The surface covered by this nanobody is mostly helical and belongs to an acyl carrier protein from Algoriphagus. It presents a patch of phenylalanine and isoleucine side chains, with threonines and charged residues among and around them.

Target sequence: MDDTVQTTKEKILETIIGILKKQKRFKDFEITGKTHLDRDLKMNAVEIAKFARGMEVSFGIQITSNTMVFLRDMESLVFYIDTQIFKKITQV

Starting nanobody: QVQLQESGGGLVQAGGSLRLSCTASGRSISDFTMGWFRQAPGKDREFVAAIDRSGSRTDNAGSVKGRFTISRDNAKNTVYLQMNSLKPEDTAVYYCAALEVRISGGPSPTVYWGQGTQVTVSS

Backbone model:
């Protein structure tokens, strides 16, 4: 009943933060929509690949390593996930 | 439950411009990632452009990049598609869409569609 109060952005953001925090190094980080993967989290290639894989599984989408190079913060990832969901739903 | 109504379609010559509008009722578009899709006769519906809730981020399909611009005016509850340098290949019914993803154990996406507006580009 309250799904109209919680936006797509907030729900996706909460989900991807949870995915990231499955990696022990990030468990206690304060992570928000403005958090940067490189600047703030200092993620290495292995950590990025694990994060991307978790998001692919959770949302049923494809995320390439090239895509992760261009997406720098959590809000950019949320928008990317939204647009991939749009595209997937319409591909019947 | 949001209702979307497109307008601004029509017949235009190649090289011309057209501006589509999509006005929402029932709910504010500020709650949705908004998009434009199109469907040409005999083809699958394809993604054209998307814009996030604030309007700060956009994505365009490669075939329209540099020619089409999506924008939004949340105060008017309206999304726009500015189409420039139109080609006959852009001929299609253009649909406005609003995306809502609920997460109650996993993602549960819902897309609300408009009725579509015809764009015909003549040579």
């Amino acid at each position: 009943m309250d799904d109209t109060v919680q936006t797509t952005k907030e729900k996706i953001l909460e989900t991807i933060i949870g995915i990231l925090k499955k990696q022990k190094r990030f468990k206690d980080f304060e992570i928000t929509g403005k958090t940067h993967l490189d600047r703030d989290l200092k993620m290495n290639a292995v950590e990025i690949a694990k994060f991307a894989r978790g998001m692919e599984v959770s949302f049923g989408i494809q995320i390439t390593s090239n895509t992760m190079v261009f997406l720098r913060d959590m809000e950019s990832l949320v928008f990317y996930i939204d647009t991939q969901i749009f595209k997937k739903i319409t591909q019947v | 439950q949001v209702q979307l109504q497109e307008s601004g379609g029509g017949l235009v010559q190649a090289g011309g411009s057209l501006r589509l509008s999509c006005t929402a009722s029932g709910r504010s578009i500020s709650d949705f990632t908004m998009g434009w899709f199109r469907q040409a006769p005999g083809k699958d519906r394809e993604f054209v452009a998307a814009i996030d809730r604030s309007g700060s981020r956009t994505d365009n399909a490669g075939s329209v990049k540099g020619r089409f611009t999506i924008s939004r005016d949340n105060a008017k509850n309206t999304v726009y598609l500015q189409m420039n340098s139109l080609k006959p290949e852009d001929t299609a019914v253009y649909y406005c869409a609003a995306l809502e993803v609920r997460i109650s154990g996993g993602p549960s996406p819902t897309v609300y569609w408009g009725q579509g507006t015809q764009v015909t580009v003549s040579s």

Residues are numbered sequentially along each chain, not by an antibody scheme. The binder's CDR2 covers target F79, its CDR1, CDR3 and framework surround target F86, and CDR3 extends to target I12 and F59. The structures and outcomes described here all come from computation, and none of these nanobodies has been made or measured. Each trial mutates the working design, meaning the best one so far, and is compared with it.

Trial 1 makes S104D in CDR3, where the serine has no steady contact with the target. Predicted affinity rises, and the mutation is kept. The aspartate finds no steady partner either, so contacts do not explain the gain.

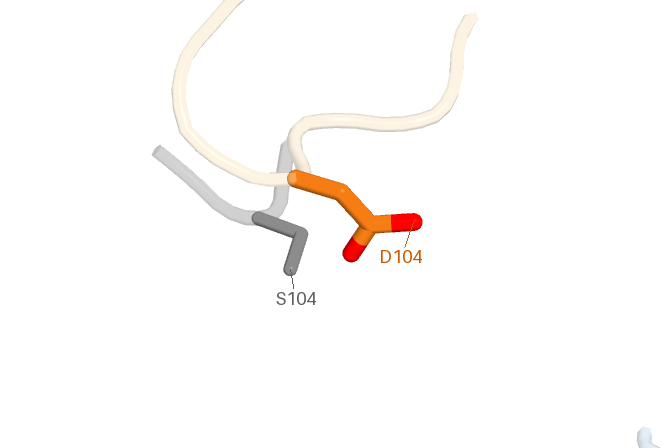
S104D, with the old side chain in gray and the new in orange; target residues, blue in close-ups, are too distant to appear here. The close-ups each come from a single predicted structure, whose polar contacts are dashed; the description keeps to bonds found in a majority of the models.

Trial 2 combines D31N in CDR1 with R57K in CDR2. Binder D31 grazes target T8, while R57 forms salt bridges with target D73 and E75, hydrogen-bonds to S76 and lies against F79. The pair scores above the working design, and both mutations are carried forward. N31 rests on target T7, and K57 packs against S76 and F79 without the salt bridges. Those bridges appear dispensable, although neither mutation can be credited alone.

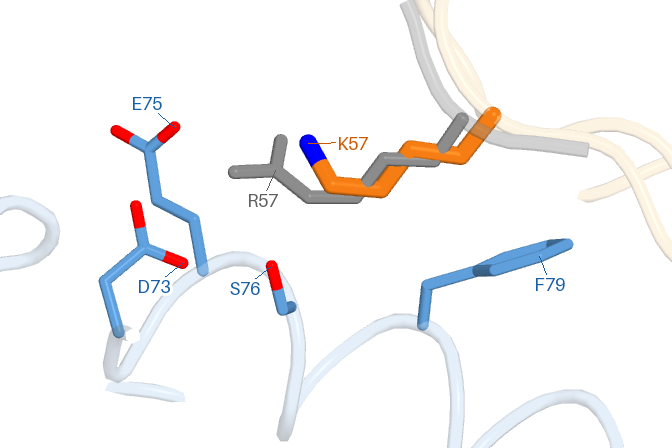
R57K beside target D73, E75, S76 and F79.

Trial 3 introduces P107N, replacing a CDR3 proline that sits against target S58 and F59. The variant is expected to be a much weaker binder. The asparagine only brushes S58. Proline probably supplies both a nonpolar surface for F59 and a backbone constraint that positions the loop.

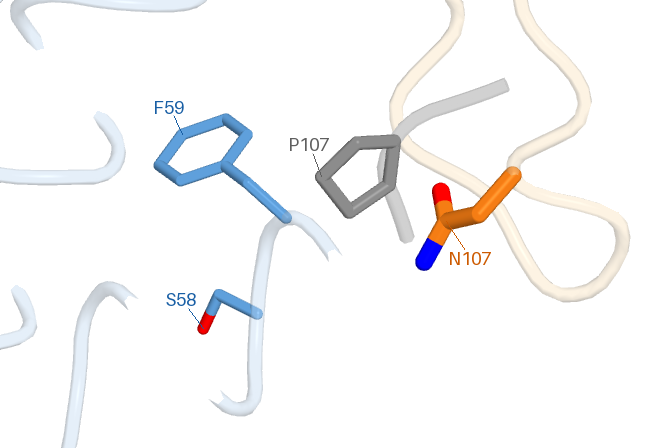
P107N with target S58 and F59.

In trial 4, T33S alters a CDR1 threonine that hydrogen-bonds to target D82 and packs against D82 and F86. Predicted affinity falls sharply, and the complex cannot be modelled with confidence. Serine retains the hydroxyl but lacks the methyl group, which may fill space at the interface and orient the hydrogen bond.

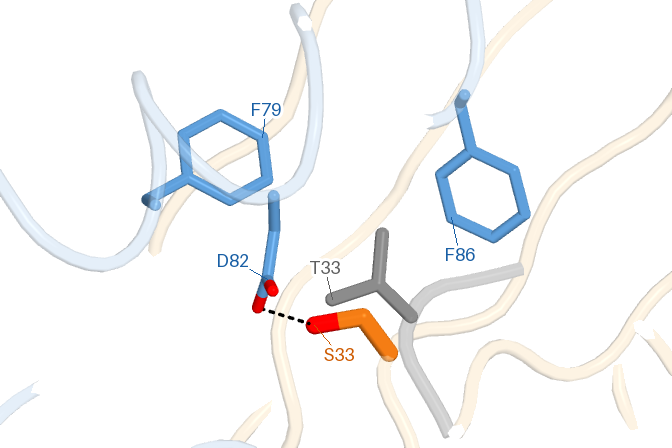
T33S near target F79, D82 and F86.

Trial 5 makes A98I at a CDR3 position in only slight contact with target F86. It scores far below the working design. No reliable binding arrangement emerges, so the cause is uncertain, but the branched side chain may crowd the base of the binder's own loop.

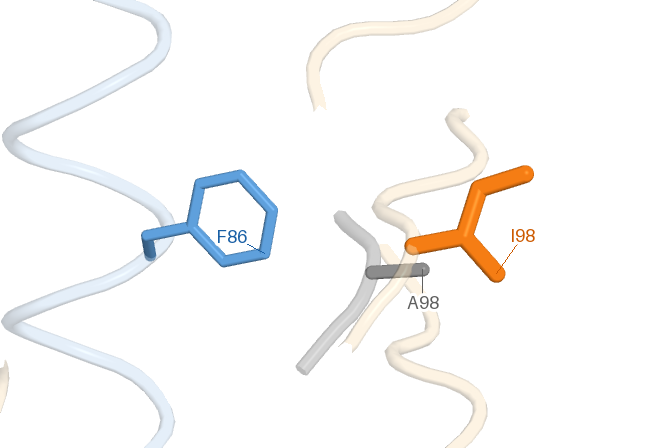
A98I next to target F86.

Trial 6 tests A97S, at the neighbouring CDR3 alanine that packs against target F86. Predicted affinity falls. The serine still meets F86, which suggests a cost in polarity: a hydroxyl pressed against a nonpolar ring gives up water with little in return.

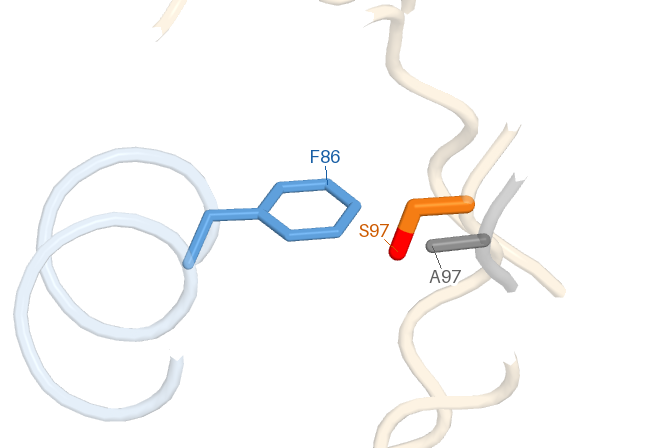
A97S alongside target F86.

Trial 7 is V101Y, at a CDR3 valine resting on target I12. The result is expected to be a far weaker binder. The tyrosine touches target T8, I12 and I85 and has a backbone hydrogen bond to T8, but binder A97 loses target F86 and binder P107 loses S58 and F59. The large ring seems to gain local contacts by displacing other parts of CDR3.

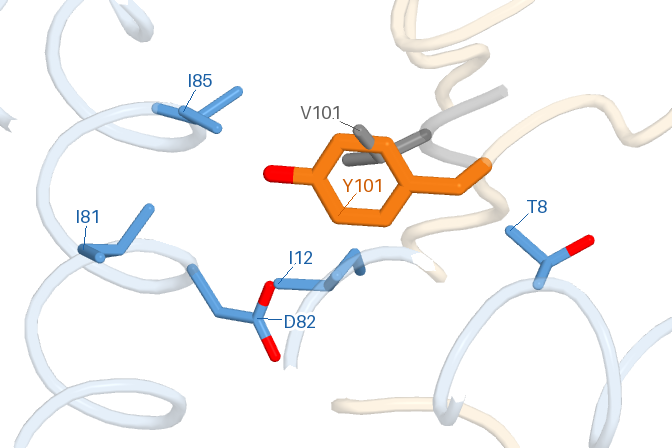
V101Y among target T8, I12, I81, D82 and I85.

In trial 8, I103V shortens a CDR3 side chain that lies against target K11. The variant scores below the working design. Valine keeps that contact, so the partners alone offer no explanation; the extra carbon of isoleucine may simply cover the surface better.

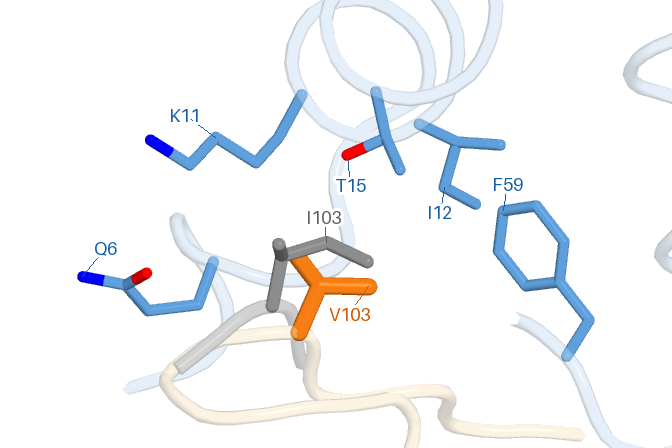
I103V with target Q6, K11, I12, T15 and F59.

Trial 9 makes G35F in CDR1, where the glycine lies just within reach of target F86. Predicted affinity drops steeply, and the nanobody has no dependable placement on the target. There is probably too little room here for another aromatic ring.

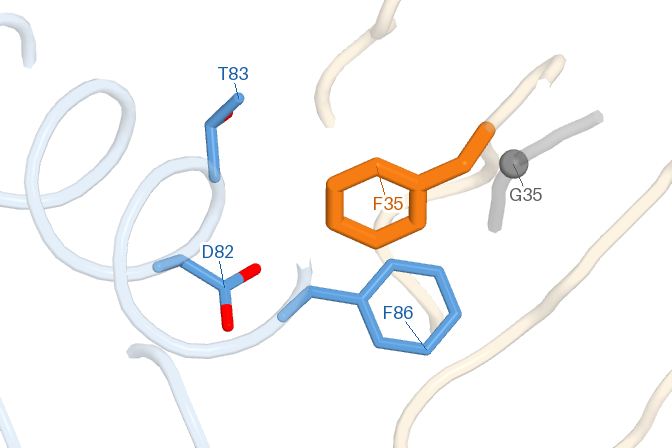
G35F near target D82, T83 and F86.

Trial 10 pairs the reversion N31D with R53Y in CDR2. Binder N31 touches target T7, while R53 packs against target T8 and K9 and forms a salt bridge with D82. Together the mutations score far below the working design. D31 only grazes T8, and Y53 packs against and hydrogen-bonds to K9, while binder V101 gains contacts with T8 and I85. Losing the bridge to D82 is a plausible cause, but its effect cannot be separated from the reversion.

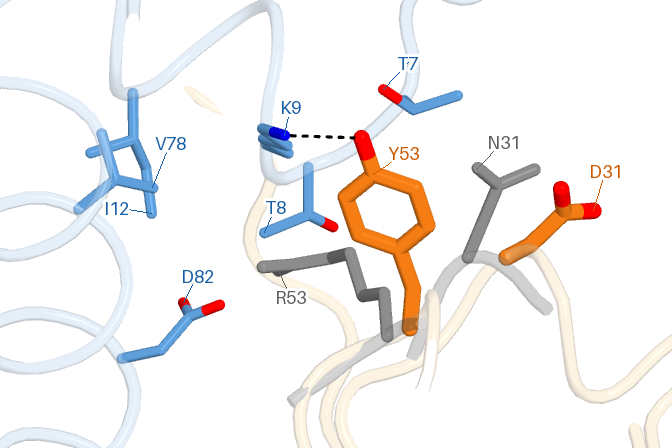
R53Y and N31D with target T7, T8, K9 and D82.

Trial 11 introduces V111M at a CDR3 valine packed against target F86 and I89. A much weaker binder is expected. Methionine touches the same residues, leaving the loss unexplained by contacts, though a long, flexible chain may fit less well than compact valine.

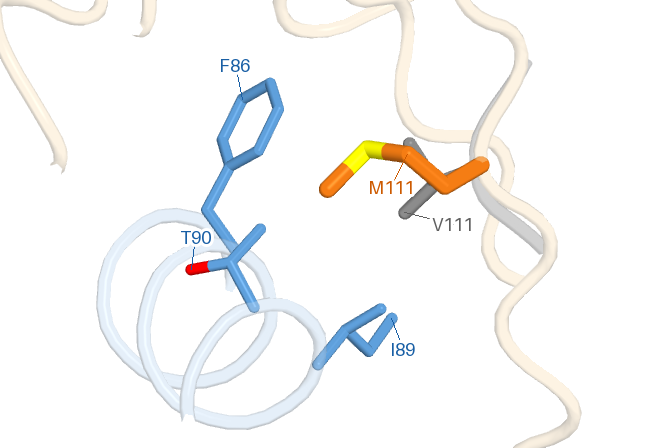
V111M beside target F86, I89 and T90.

In trial 12, L99M replaces the CDR3 leucine nestled among target D82, I85 and F86. Predicted affinity falls a long way, and the modelled complex becomes uncertain. Both residues are nonpolar and similar in size, so the branched shape of leucine is likely to matter.

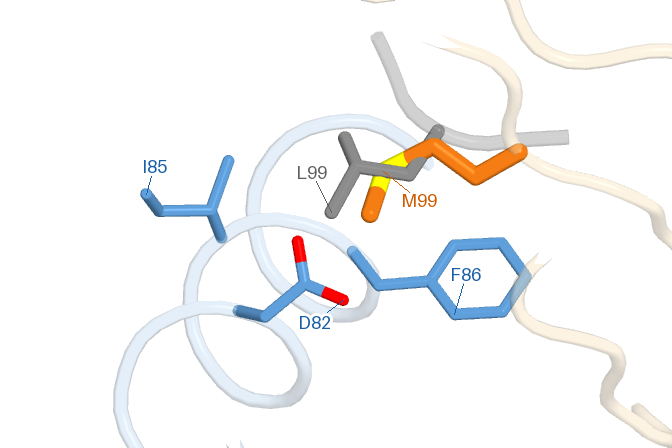
L99M among target D82, I85 and F86.

Trial 13 makes D59Y in CDR2. The aspartate packs against target F79 and T83 and forms a salt bridge with K87. This variant scores far below the working design. Tyrosine reaches the same residues but offers K87 a neutral hydrogen bond, apparently a poor substitute for an opposite charge.

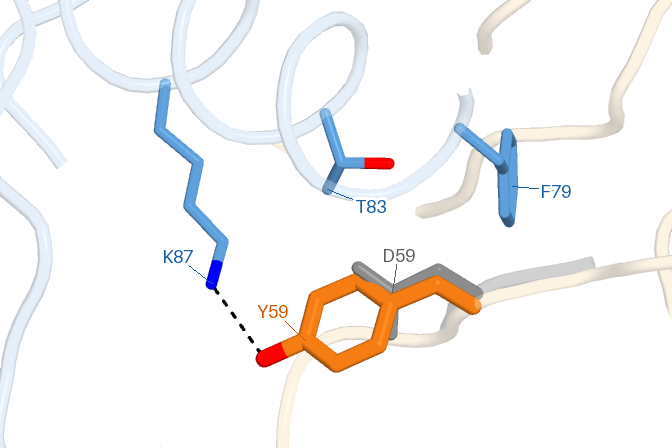
D59Y with target F79, T83 and K87.

Trial 14 tests D59N, exchanging the same partner of target F79, T83 and K87 for its amide. Predicted affinity again falls sharply, this time without a trustworthy model of the complex. Asparagine is nearly the size of aspartate, so bulk cannot account for both results. The shared loss of negative charge is the likelier reason.

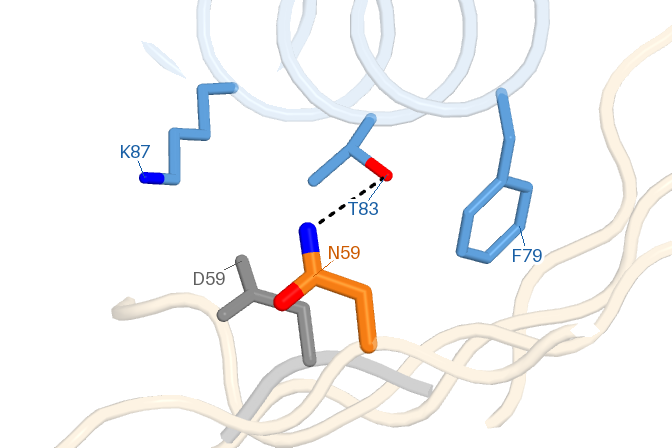
D59N with target F79, T83 and K87.

Trial 15 combines G35A in CDR1 with P109G in CDR3. Binder G35 scarcely meets target F86, and P109 lies against target I85 and I89. The double mutant is expected to be a much weaker binder. A35 now packs against F86 while binder A50 loses it, and G109 merely brushes I89. Binder K57 gains a hydrogen bond to target S76, and V101 reaches I85. Either crowding near F86 or a looser CDR3 could be responsible.

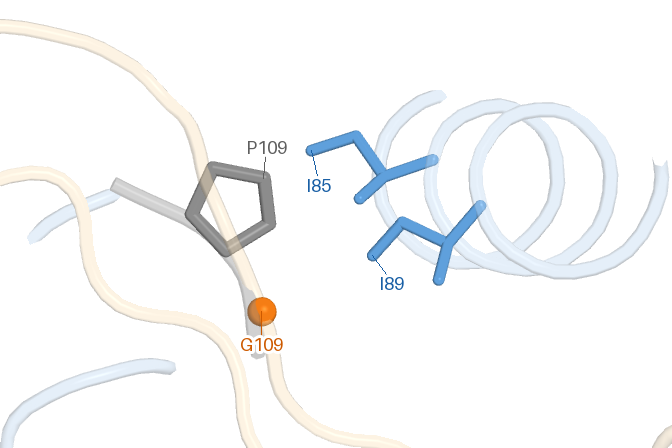
P109G beside target I85 and I89.

Trial 16 applies G35A alone to that glycine beside target F86. It also scores far below the working design, so this mutation is enough for a large loss, and the effect of P109G stays unknown. K57 again bonds to target S76, and F86 again meets A35 at the expense of A50. Together with G35F, this suggests that even a methyl group disturbs the seating of the target's ring.

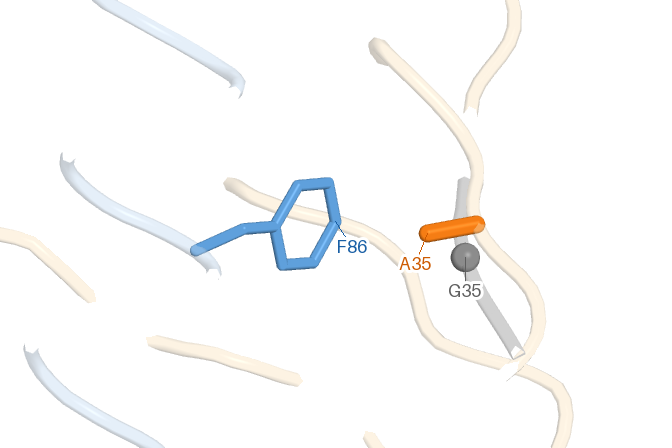
G35A next to target F86.

Trial 17 makes P109Y at the CDR3 proline that contacts target I85 and I89. Predicted affinity rises, and the mutation is kept. The tyrosine stays against I85 and hydrogen-bonds to the backbone of target F59. That longer, polar reach appears to outweigh the lost packing against I89 and a lost contact between binder D59 and target T83.

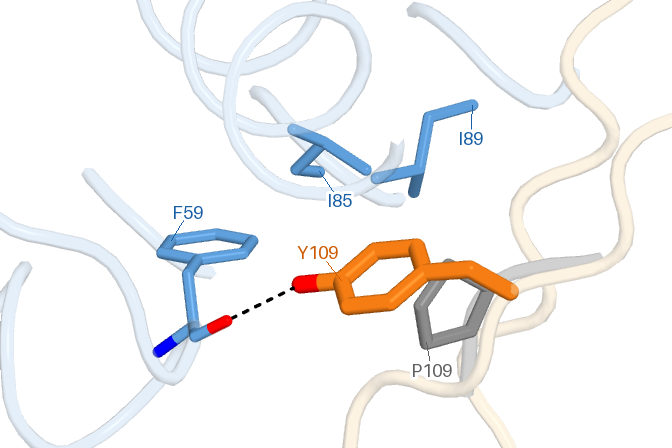
P109Y with target F59, I85 and I89.

The best design overall carries D31N, R57K, S104D and P109Y. It scores far above the starting nanobody, and its interface is predicted with confidence.

Final nanobody: QVQLQESGGGLVQAGGSLRLSCTASGRSISNFTMGWFRQAPGKDREFVAAIDRSGSKTDNAGSVKGRFTISRDNAKNTVYLQMNSLKPEDTAVYYCAALEVRIDGGPSYTVYWGQGTQVTVSS

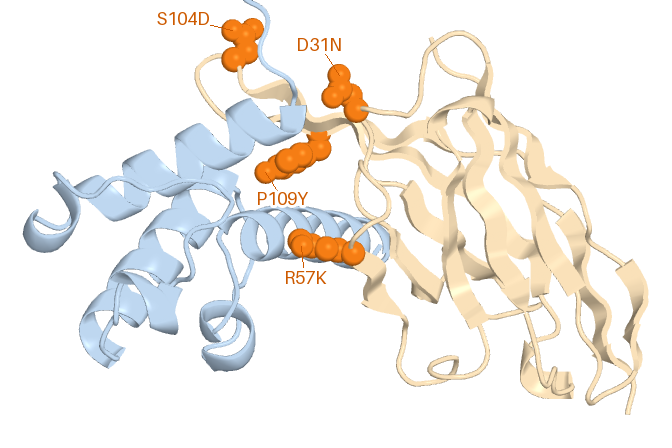
The final complex, with the target in pale blue, the binder in pale orange and the side chains that differ from the start as orange spheres.

The predictions favor a binder that fits closely around target F86 and the helix carrying it. On the binder, that means threonine at 33 to bond with target D82, alanine at 97 and 98, branched leucine at 99, compact valine at 111 and glycine at 35 to leave room for the ring. They also favor a negative charge at binder 59 opposite target K87 and, less certainly, arginine at 53 opposite D82.

Further along CDR3, the preferred residues are V101 against target I12, I103 against K11, P107 against S58 and F59, and a tyrosine at 109 spanning I85 and the F59 backbone. Binder D104 is favored for no evident structural reason, and N31 and K57 are supported only as a pair. The changes to avoid are added bulk or polarity around target F86, methionine in place of the branched side chains there, a large ring at binder 101, trimming of T33 or I103, and loss of the charge at 59.